Designing a nanobody against Srp19

The surface covered by the binder consists of a stretch of helix, a short strand and the neighbouring loops. It belongs to signal recognition particle protein Srp19 from Candidatus Bathyarchaeota archaeon, and the sequence shown may be a single domain of that protein.

Target sequence: MRKKRRLVFWPAYFESNNTRGEGRRVPKAQAIRSVSIGELYRAAEELELNPELKPSSAYTKKPWDRTGSVIVNKAKSKTLTTTEIASRIRSNRSKR

Starting nanobody (VHH): EVQLVESGGGLVQAGGSLRLSCVASGITEERSLNAWYRQPPGNERDWVATISRKSTYYADSVKGRFTVSRDNAKNTLYLQMNSLEPEDTATYYCWDMDRNIWGQGTLVTVSS

In silico complex, binder last:
Amino acid sequence: MRKKRRLVFWPAYFESNNTRGEGRRVPKAQAIRSVSIGELYRAAEELELNPELKPSSAYTKKPWDRTGSVIVNKAKSKTLTTTEIASRIRSNRSKR
Amino acid sequence: EVQLVESGGGLVQAGGSLRLSCVASGITEERSLNAWYRQPPGNERDWVATISRKSTYYADSVKGRFTVSRDNAKNTLYLQMNSLEPEDTATYYCWDMDRNIWGQGTLVTVSS
Repeated sequence: MRKKRRLVFWPAYFESNNTRGEGRRVPKAQAIRSVSIGELYRAAEELELNPELKPSSAYTKKPWDRTGSVIVNKAKSKTLTTTEIASRIRSNRSKR
Repeated sequence: EVQLVESGGGLVQAGGSLRLSCVASGITEERSLNAWYRQPPGNERDWVATISRKSTYYADSVKGRFTVSRDNAKNTLYLQMNSLEPEDTATYYCWDMDRNIWGQGTLVTVSS
């Protein structure tokens, strides 16, 4: 018998302009300014997390801002996965 | 300096079809996520469809009637709208989700 667990990621988790009370879940030094749902999704794709997009969903802490969210199956802790995604987004920006 | 320009809107009778285009200029990398939204008169902007590298996604209200697609060589996003209903009347906007850039919109009016 197998349980499937899913992780939900929001752009707000990675946003350097957010406080932790506003939903940031990485240290400010690891955060990204004005992060988009597309950058989040692309990072998850490149990390081979097989992301599913939930368009037009709203993060509970920012219900007025329907940015969408990205869902992956849990393979590692949410904390580790969050850090890897943040690192990948930062890496992708430096290649610009 | 990325710009998005929608076109293809107009007046159409219920049951009819329209194809919207959104041409992006200034794009130098392959696009990952693009979307169509619409704003009915007097209402907020509503999600219509999204296209990723692997998948397409649709709002329940348009499934089976609308098809999103894109031509990466032309940096053009399309929305094929069939079986149009008066409730589809709105200004339609394209969104480059990678860069968080919106177009200016194209009006679609569906008459009964």

All structures and outcomes here are computed by a prediction model, and real binding may differ. Residues are numbered sequentially along each chain, with no antibody numbering scheme. Each candidate is made from the running best and compared with it, and every replacement is in the binder.

1. Say we engineer Leu33Val and Arg53Asp into the binder: is the prediction a gain, a loss or no real change in binding? A loss. Leu33 in CDR1 rests against the target's Gly38, Tyr41 and Leu53, while Arg53 in CDR2 forms a salt bridge with target Glu45 despite lying near the positive Arg42. The candidate cannot be placed reliably on the target. Valine may be too short, or aspartate may repel Glu45, but the effects cannot be separated. The starting design remains the running best.

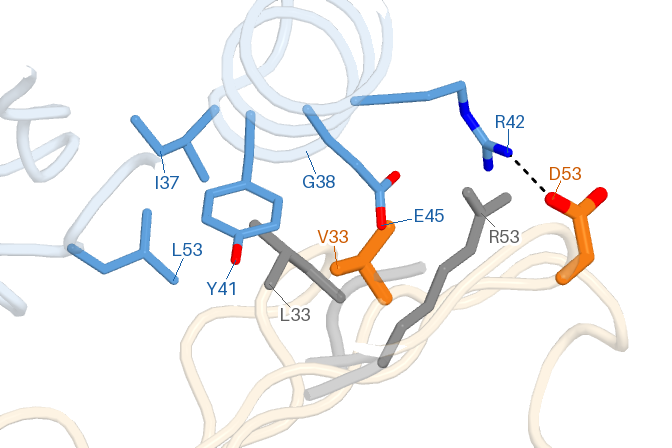
Leu33Val and Arg53Asp near target Gly38, Tyr41, Arg42, Glu45 and Leu53, with old side chains in gray, new ones in orange and target residues in blue. In every panel, a dashed line is a polar contact in that particular model; some don't hold up in repeat predictions, and the text doesn't count them.

2. With Arg53Pro, is the binder predicted to become less sticky toward the target? No, it is about equally sticky. Proline only grazes target Tyr41 and Glu45. It gives up the salt bridge but also removes the positive charge beside Arg42, so the two effects may cancel. The replacement is not kept.

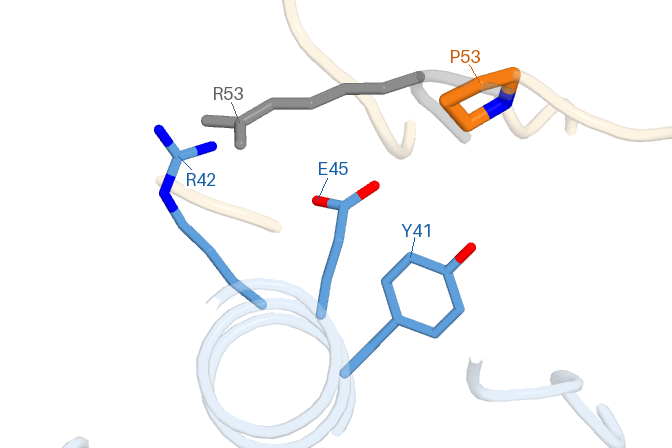
Arg53Pro with target Tyr41, Arg42 and Glu45.

3. Do Leu33Tyr and Arg53Tyr leave predicted binding unchanged? No, binding goes down. The leucine's nonpolar contacts and the arginine's salt bridge give way to an uncertain binding position. Since position 53 tolerates proline, crowding by a ring at 33 is a reasonable suspect, although tyrosine at 53 could also be responsible. Both are dropped.

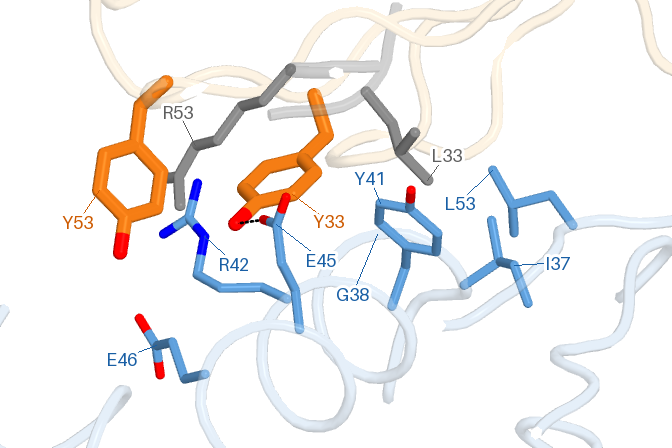
Leu33Tyr and Arg53Tyr with target Gly38, Tyr41, Arg42, Glu45 and Leu53.

4. Suppose we introduce Tyr57Pro and Asn100Gln: should we expect a gain, a loss or no real change? A predicted loss. Tyr57 in CDR2 lies against target Leu53 and Pro55, and Asn100 in CDR3 just brushes target Ser36. With both replaced, the model finds no dependable arrangement. Proline might distort the backbone beside CDR2, but it is not tested alone, and the pair is discarded.

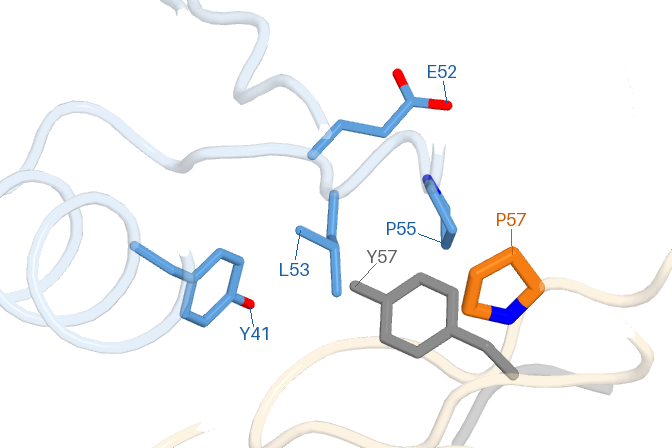
Tyr57Pro with target Tyr41, Glu52, Leu53 and Pro55.

5. Would Met97Asn with Asn100Tyr make the binder less sticky in the model? Yes, less sticky. Met97 in CDR3 sits against target Ile37, and its backbone hydrogen-bonds to Ser36 and to the backbone of Gly38. Asn100 makes only a glancing contact with Ser36. The candidate has no well-defined position, perhaps because a short polar side chain at 97 is a poor partner for isoleucine, though the bulk added at 100 may contribute. Neither is kept.

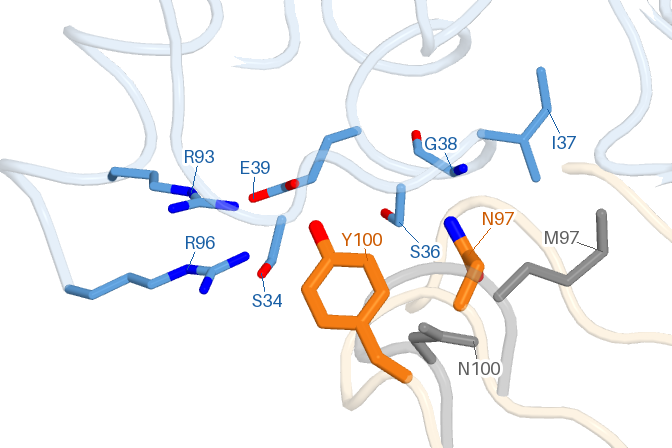
Met97Asn and Asn100Tyr, laid onto the earlier design's pose, near target Ser36, Ile37, Gly38 and Glu39.

6. Does Asp98Val leave computed binding unchanged? Yes, essentially unchanged. Asp98 in CDR3 hydrogen-bonds through its backbone to target Ser36, whereas valine merely skims Gly38 and Glu39. Elsewhere, binder Trp95 gains contact with target Ile37 and binder Leu33 loses contact with target Leu53. These shifts may balance, and the aspartate's charge seems to contribute little here. The starting design stays.

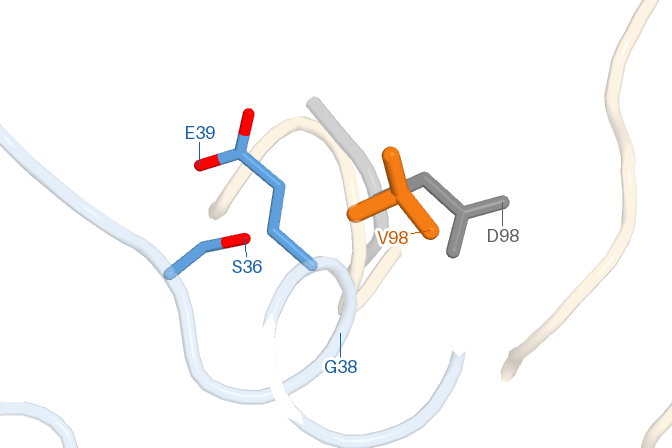
Asp98Val with target Ser36, Gly38 and Glu39.

7. Say we make Met97Gln and Asp98His: does the model give a gain, a loss or no real change? A loss. The original residues hold CDR3 against target Ser36, Ile37 and Gly38, and the candidate cannot be docked with confidence. As in candidate 5, a polar amide replaces methionine, which hints that Ile37 needs a nonpolar neighbour. Both tests include a second replacement, however. This pair is also dropped.

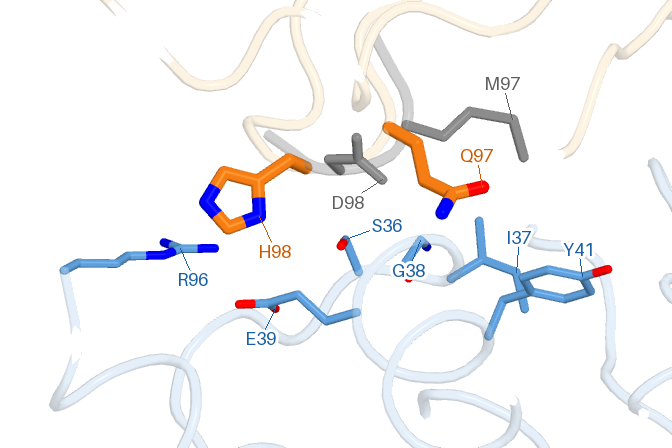
Met97Gln and Asp98His, laid onto the earlier design's pose, near target Ser36, Ile37, Gly38 and Glu39.

8. With Asn34Leu, is the binder expected to become less sticky? No, about equally sticky. Neither side chain at this CDR1 position makes lasting contact with the target, so the added hydrophobicity probably has nothing to act on. The running best is unchanged.

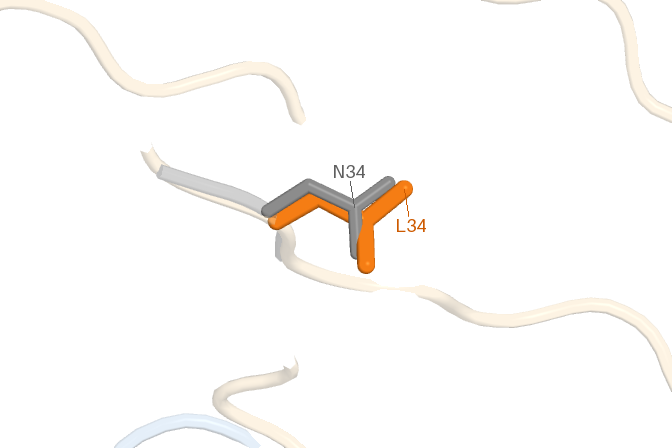
Asn34Leu, with no target residue close enough to be drawn.

9. Do Thr50Tyr and Asn100Leu leave predicted binding where it was? No, binding goes up. Thr50 in CDR2 scarcely reaches target Leu53 and Pro55, but tyrosine lies against both and hydrogen-bonds to the backbone of Leu53. Leu100 makes fuller contact with target Ser36 than asparagine did, and binder Met97 now reaches target Leu53 too. Either replacement could contribute, and both pass into the new running best.

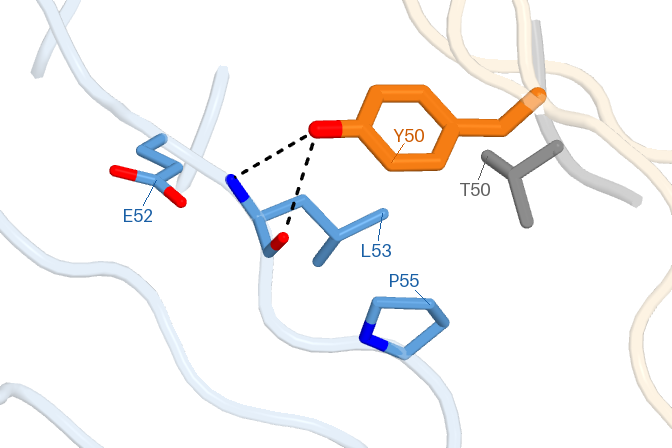
Thr50Tyr with target Glu52, Leu53 and Pro55.

10. If we then engineer in Tyr50Phe, is the predicted result a gain, a loss or no real change? A loss. Phenylalanine keeps the ring but lacks the hydroxyl that bonds to the backbone of target Leu53, and the complex becomes uncertain. The small threonine was tolerated, so it seems that a large ring suits this spot only when it also offers the strand a hydrogen bond. Tyr50 stays.

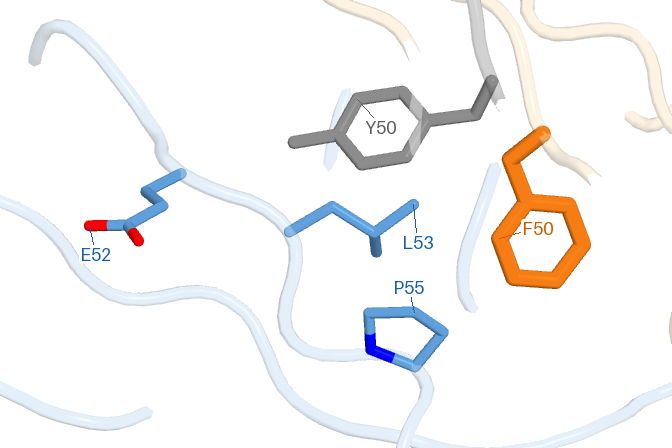
Tyr50Phe with target Glu52, Leu53 and Pro55.

11. Is a binder carrying Lys54Asn and Asp98Asn modelled as less sticky? Yes, much less sticky. Lys54 in CDR2 lightly touches target Glu45, and the backbone of Asp98 bonds to target Ser36. With both charges removed, no reliable placement emerges. Neutral valine was tolerated at 98 in the starting design, which casts some suspicion on position 54, but these modest contacts do not explain so large a drop. Both are discarded.

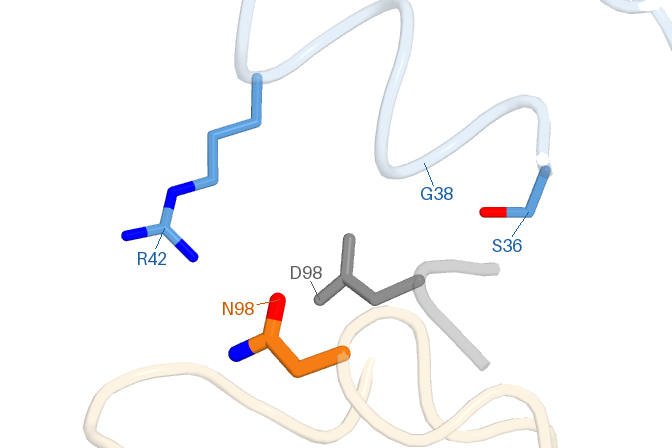
Asp98Asn with target Ser36, Gly38 and Arg42.

12. Does Lys54Tyr alone leave expected binding unchanged? No, binding goes down, and again the binder's position is unresolved. Although lysine makes only slight contact with target Glu45, its positive charge may suit that acidic neighbourhood in a way that neither tyrosine nor asparagine can. Lys54 is retained.

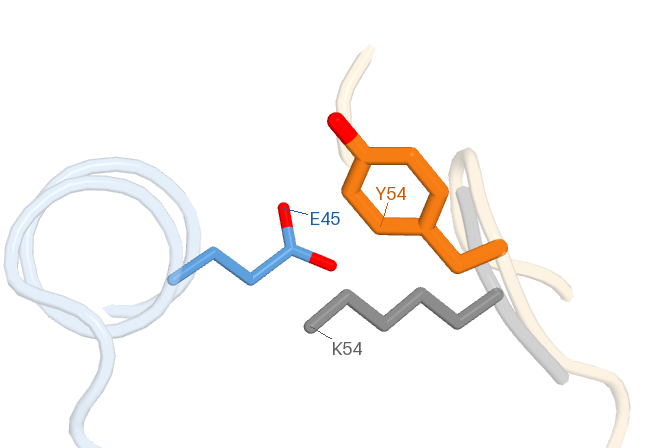
Lys54Tyr with target Glu45.

13. Say we introduce Asp98Glu: is it a gain, a loss or no real change in predicted binding? A gain. Glutamate keeps the backbone bond to target Ser36, lies against Gly38 and Arg42, and forms a salt bridge with Arg42. Its extra methylene apparently brings the charge within reach. The backbone of binder Glu30 also gains a hydrogen bond to Arg42, and binder Lys54 gains one to target Asn50. This becomes the running best.

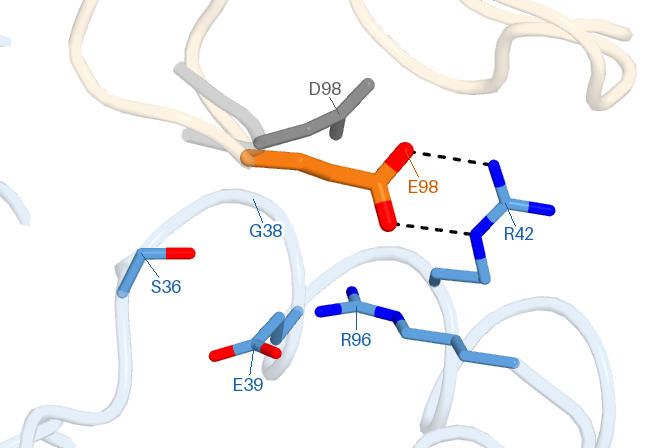
Asp98Glu with target Ser36, Gly38, Glu39 and Arg42.

14. With Asn34Met and Glu98Asp, does the model make the binder less sticky? Yes, less sticky. Position 34 still has no persistent target contact. Aspartate retains contact with target Ser36 and Gly38 but loses Arg42. The new bonds from binder Glu30 and Lys54 vanish, as does the salt bridge between binder Arg53 and target Glu45. Since this reverses the preceding replacement, the shorter acid is the likely cause, and the running best stands.

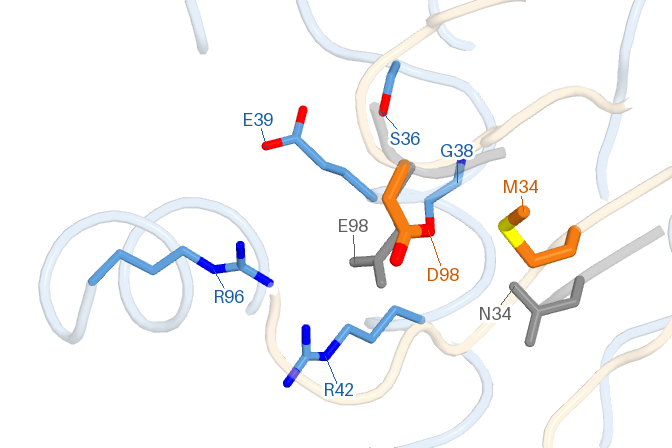
Glu98Asp and Asn34Met with target Ser36, Gly38, Glu39 and Arg42.

15. Does Arg31Ser leave modelled binding unchanged? No, binding goes up. Both residues at this CDR1 position only graze target Arg42, but serine removes a bulky positive group from beside it, which may let the loop settle. Binder Ser32 gains a hydrogen bond to the backbone of target Gly38, and binder Glu98 gains contact with Glu39. Binder Arg53 loses contact with Glu45, and Lys54 loses its bond to Asn50. Ser31 is carried forward.

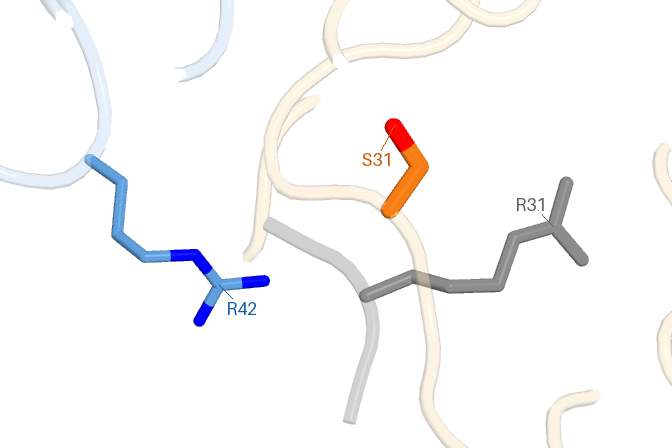
Arg31Ser with target Arg42.

16. Suppose we make Leu33Phe: is the forecast a gain, a loss or no real change? A large predicted loss. Leucine lies against target Tyr41 and Leu53, while phenylalanine touches Gly38 and Tyr41 and misses Leu53. Binder Glu30 loses its backbone bond to Arg42, and binder Ser32 loses both its bond to Gly38 and its contact with Arg42. The ring appears to push CDR1 off the helix, consistent with the tyrosine in candidate 3. Leu33 stays.

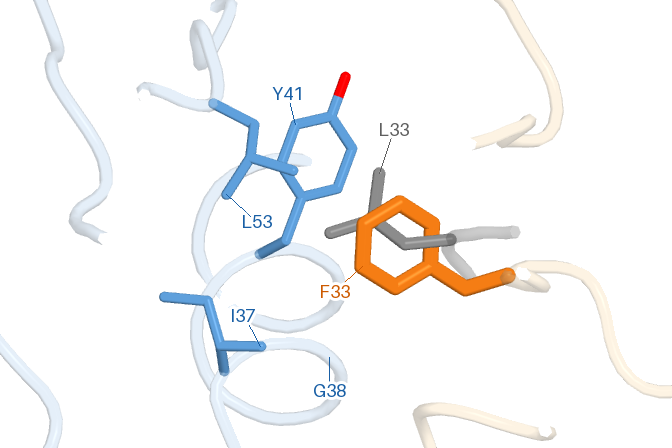
Leu33Phe with target Ile37, Gly38, Tyr41 and Leu53.

17. Are Ser31Pro and Lys54Leu predicted to make the binder less sticky? Yes, less sticky. Proline brushes target Arg42 as serine did, and leucine loses lysine's light contact with Glu45. Binder Ser32 trades its bond to Gly38 for one to Glu45, binder Arg53 regains contact with Glu45, and binder Ser52 loses its bond to target Tyr41. A stiffened CDR1 or the missing charge at 54 could be responsible. Neither replacement is kept.

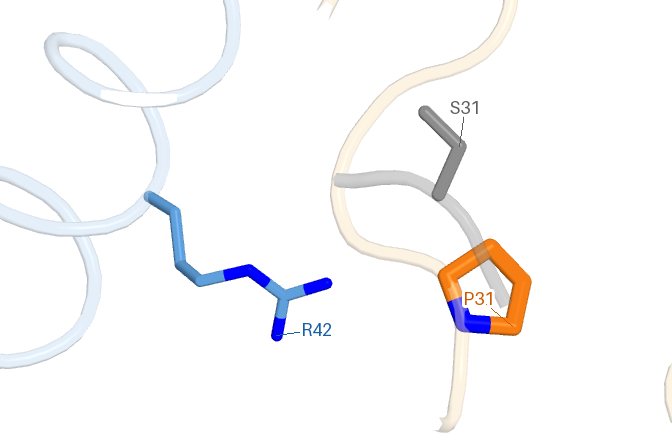
Ser31Pro with target Arg42.

18. Do Ser55Arg and Tyr57Ala leave predicted binding unchanged? No, binding goes up. Ser55 in CDR2 has no stable target contact, whereas arginine stretches along target Pro51 and Glu52, hydrogen-bonds to the backbones of Asn50 and Pro51, and forms a salt bridge with Glu52. Tyr57 has by now lost its steady contacts, and alanine makes none. The contacts point to arginine as the source of the gain, though it is not tested alone. Both are kept.

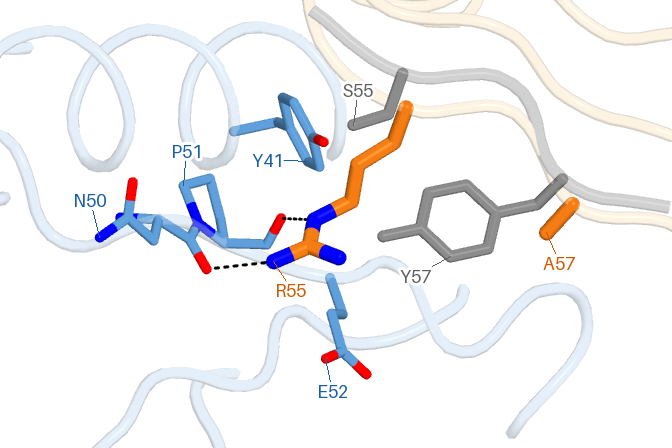
Ser55Arg and Tyr57Ala with target Tyr41, Asn50, Pro51 and Glu52.

Candidate 18 is the best design overall, carrying Arg31Ser, Thr50Tyr, Ser55Arg, Tyr57Ala, Asp98Glu and Asn100Leu. Its predicted binding is far better than that of the starting design, and its interface is modelled with confidence.

Final sequence: EVQLVESGGGLVQAGGSLRLSCVASGITEESSLNAWYRQPPGNERDWVAYISRKRTAYADSVKGRFTVSRDNAKNTLYLQMNSLEPEDTATYYCWDMERLIWGQGTLVTVSS

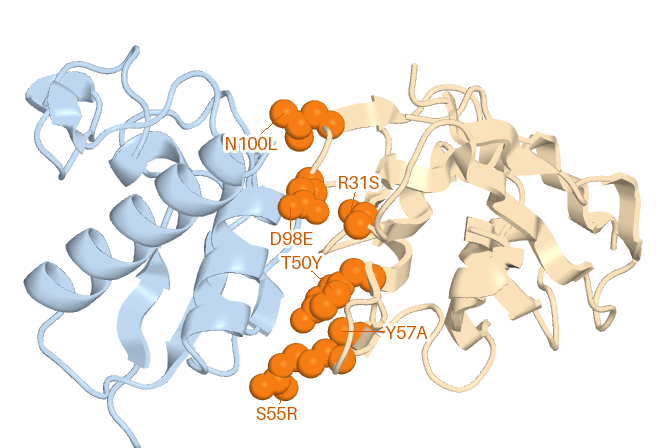
The whole final complex, with the target in pale blue, the binder in pale orange and side chains that differ from the start as orange spheres.

What does this target want from a binder? Against its nonpolar patch of Ile37, Tyr41 and Leu53, the predictions favor leucine at binder position 33 and, less certainly, methionine at 97. Along the target's strand they favor Tyr50, whose hydroxyl bonds to the backbone, and Arg55, which reaches Glu52. Around target Arg42 they favor a long acid at 98 and a small neutral serine at 31, with binder Glu29 adding a salt bridge in the final model. Binder Ser32 and Ser52 hydrogen-bond to the helix, Leu100 covers target Ser36, and framework residues Tyr37 and Trp47 meet target Ser56 and Pro55, respectively.

The predictions argue against an aromatic ring at binder position 33, removing the hydroxyl of Tyr50, shortening Glu98 and replacing Lys54 with a neutral residue. Polar amides at 97 and proline at 31 also look unfavorable, though they appear only in paired replacements.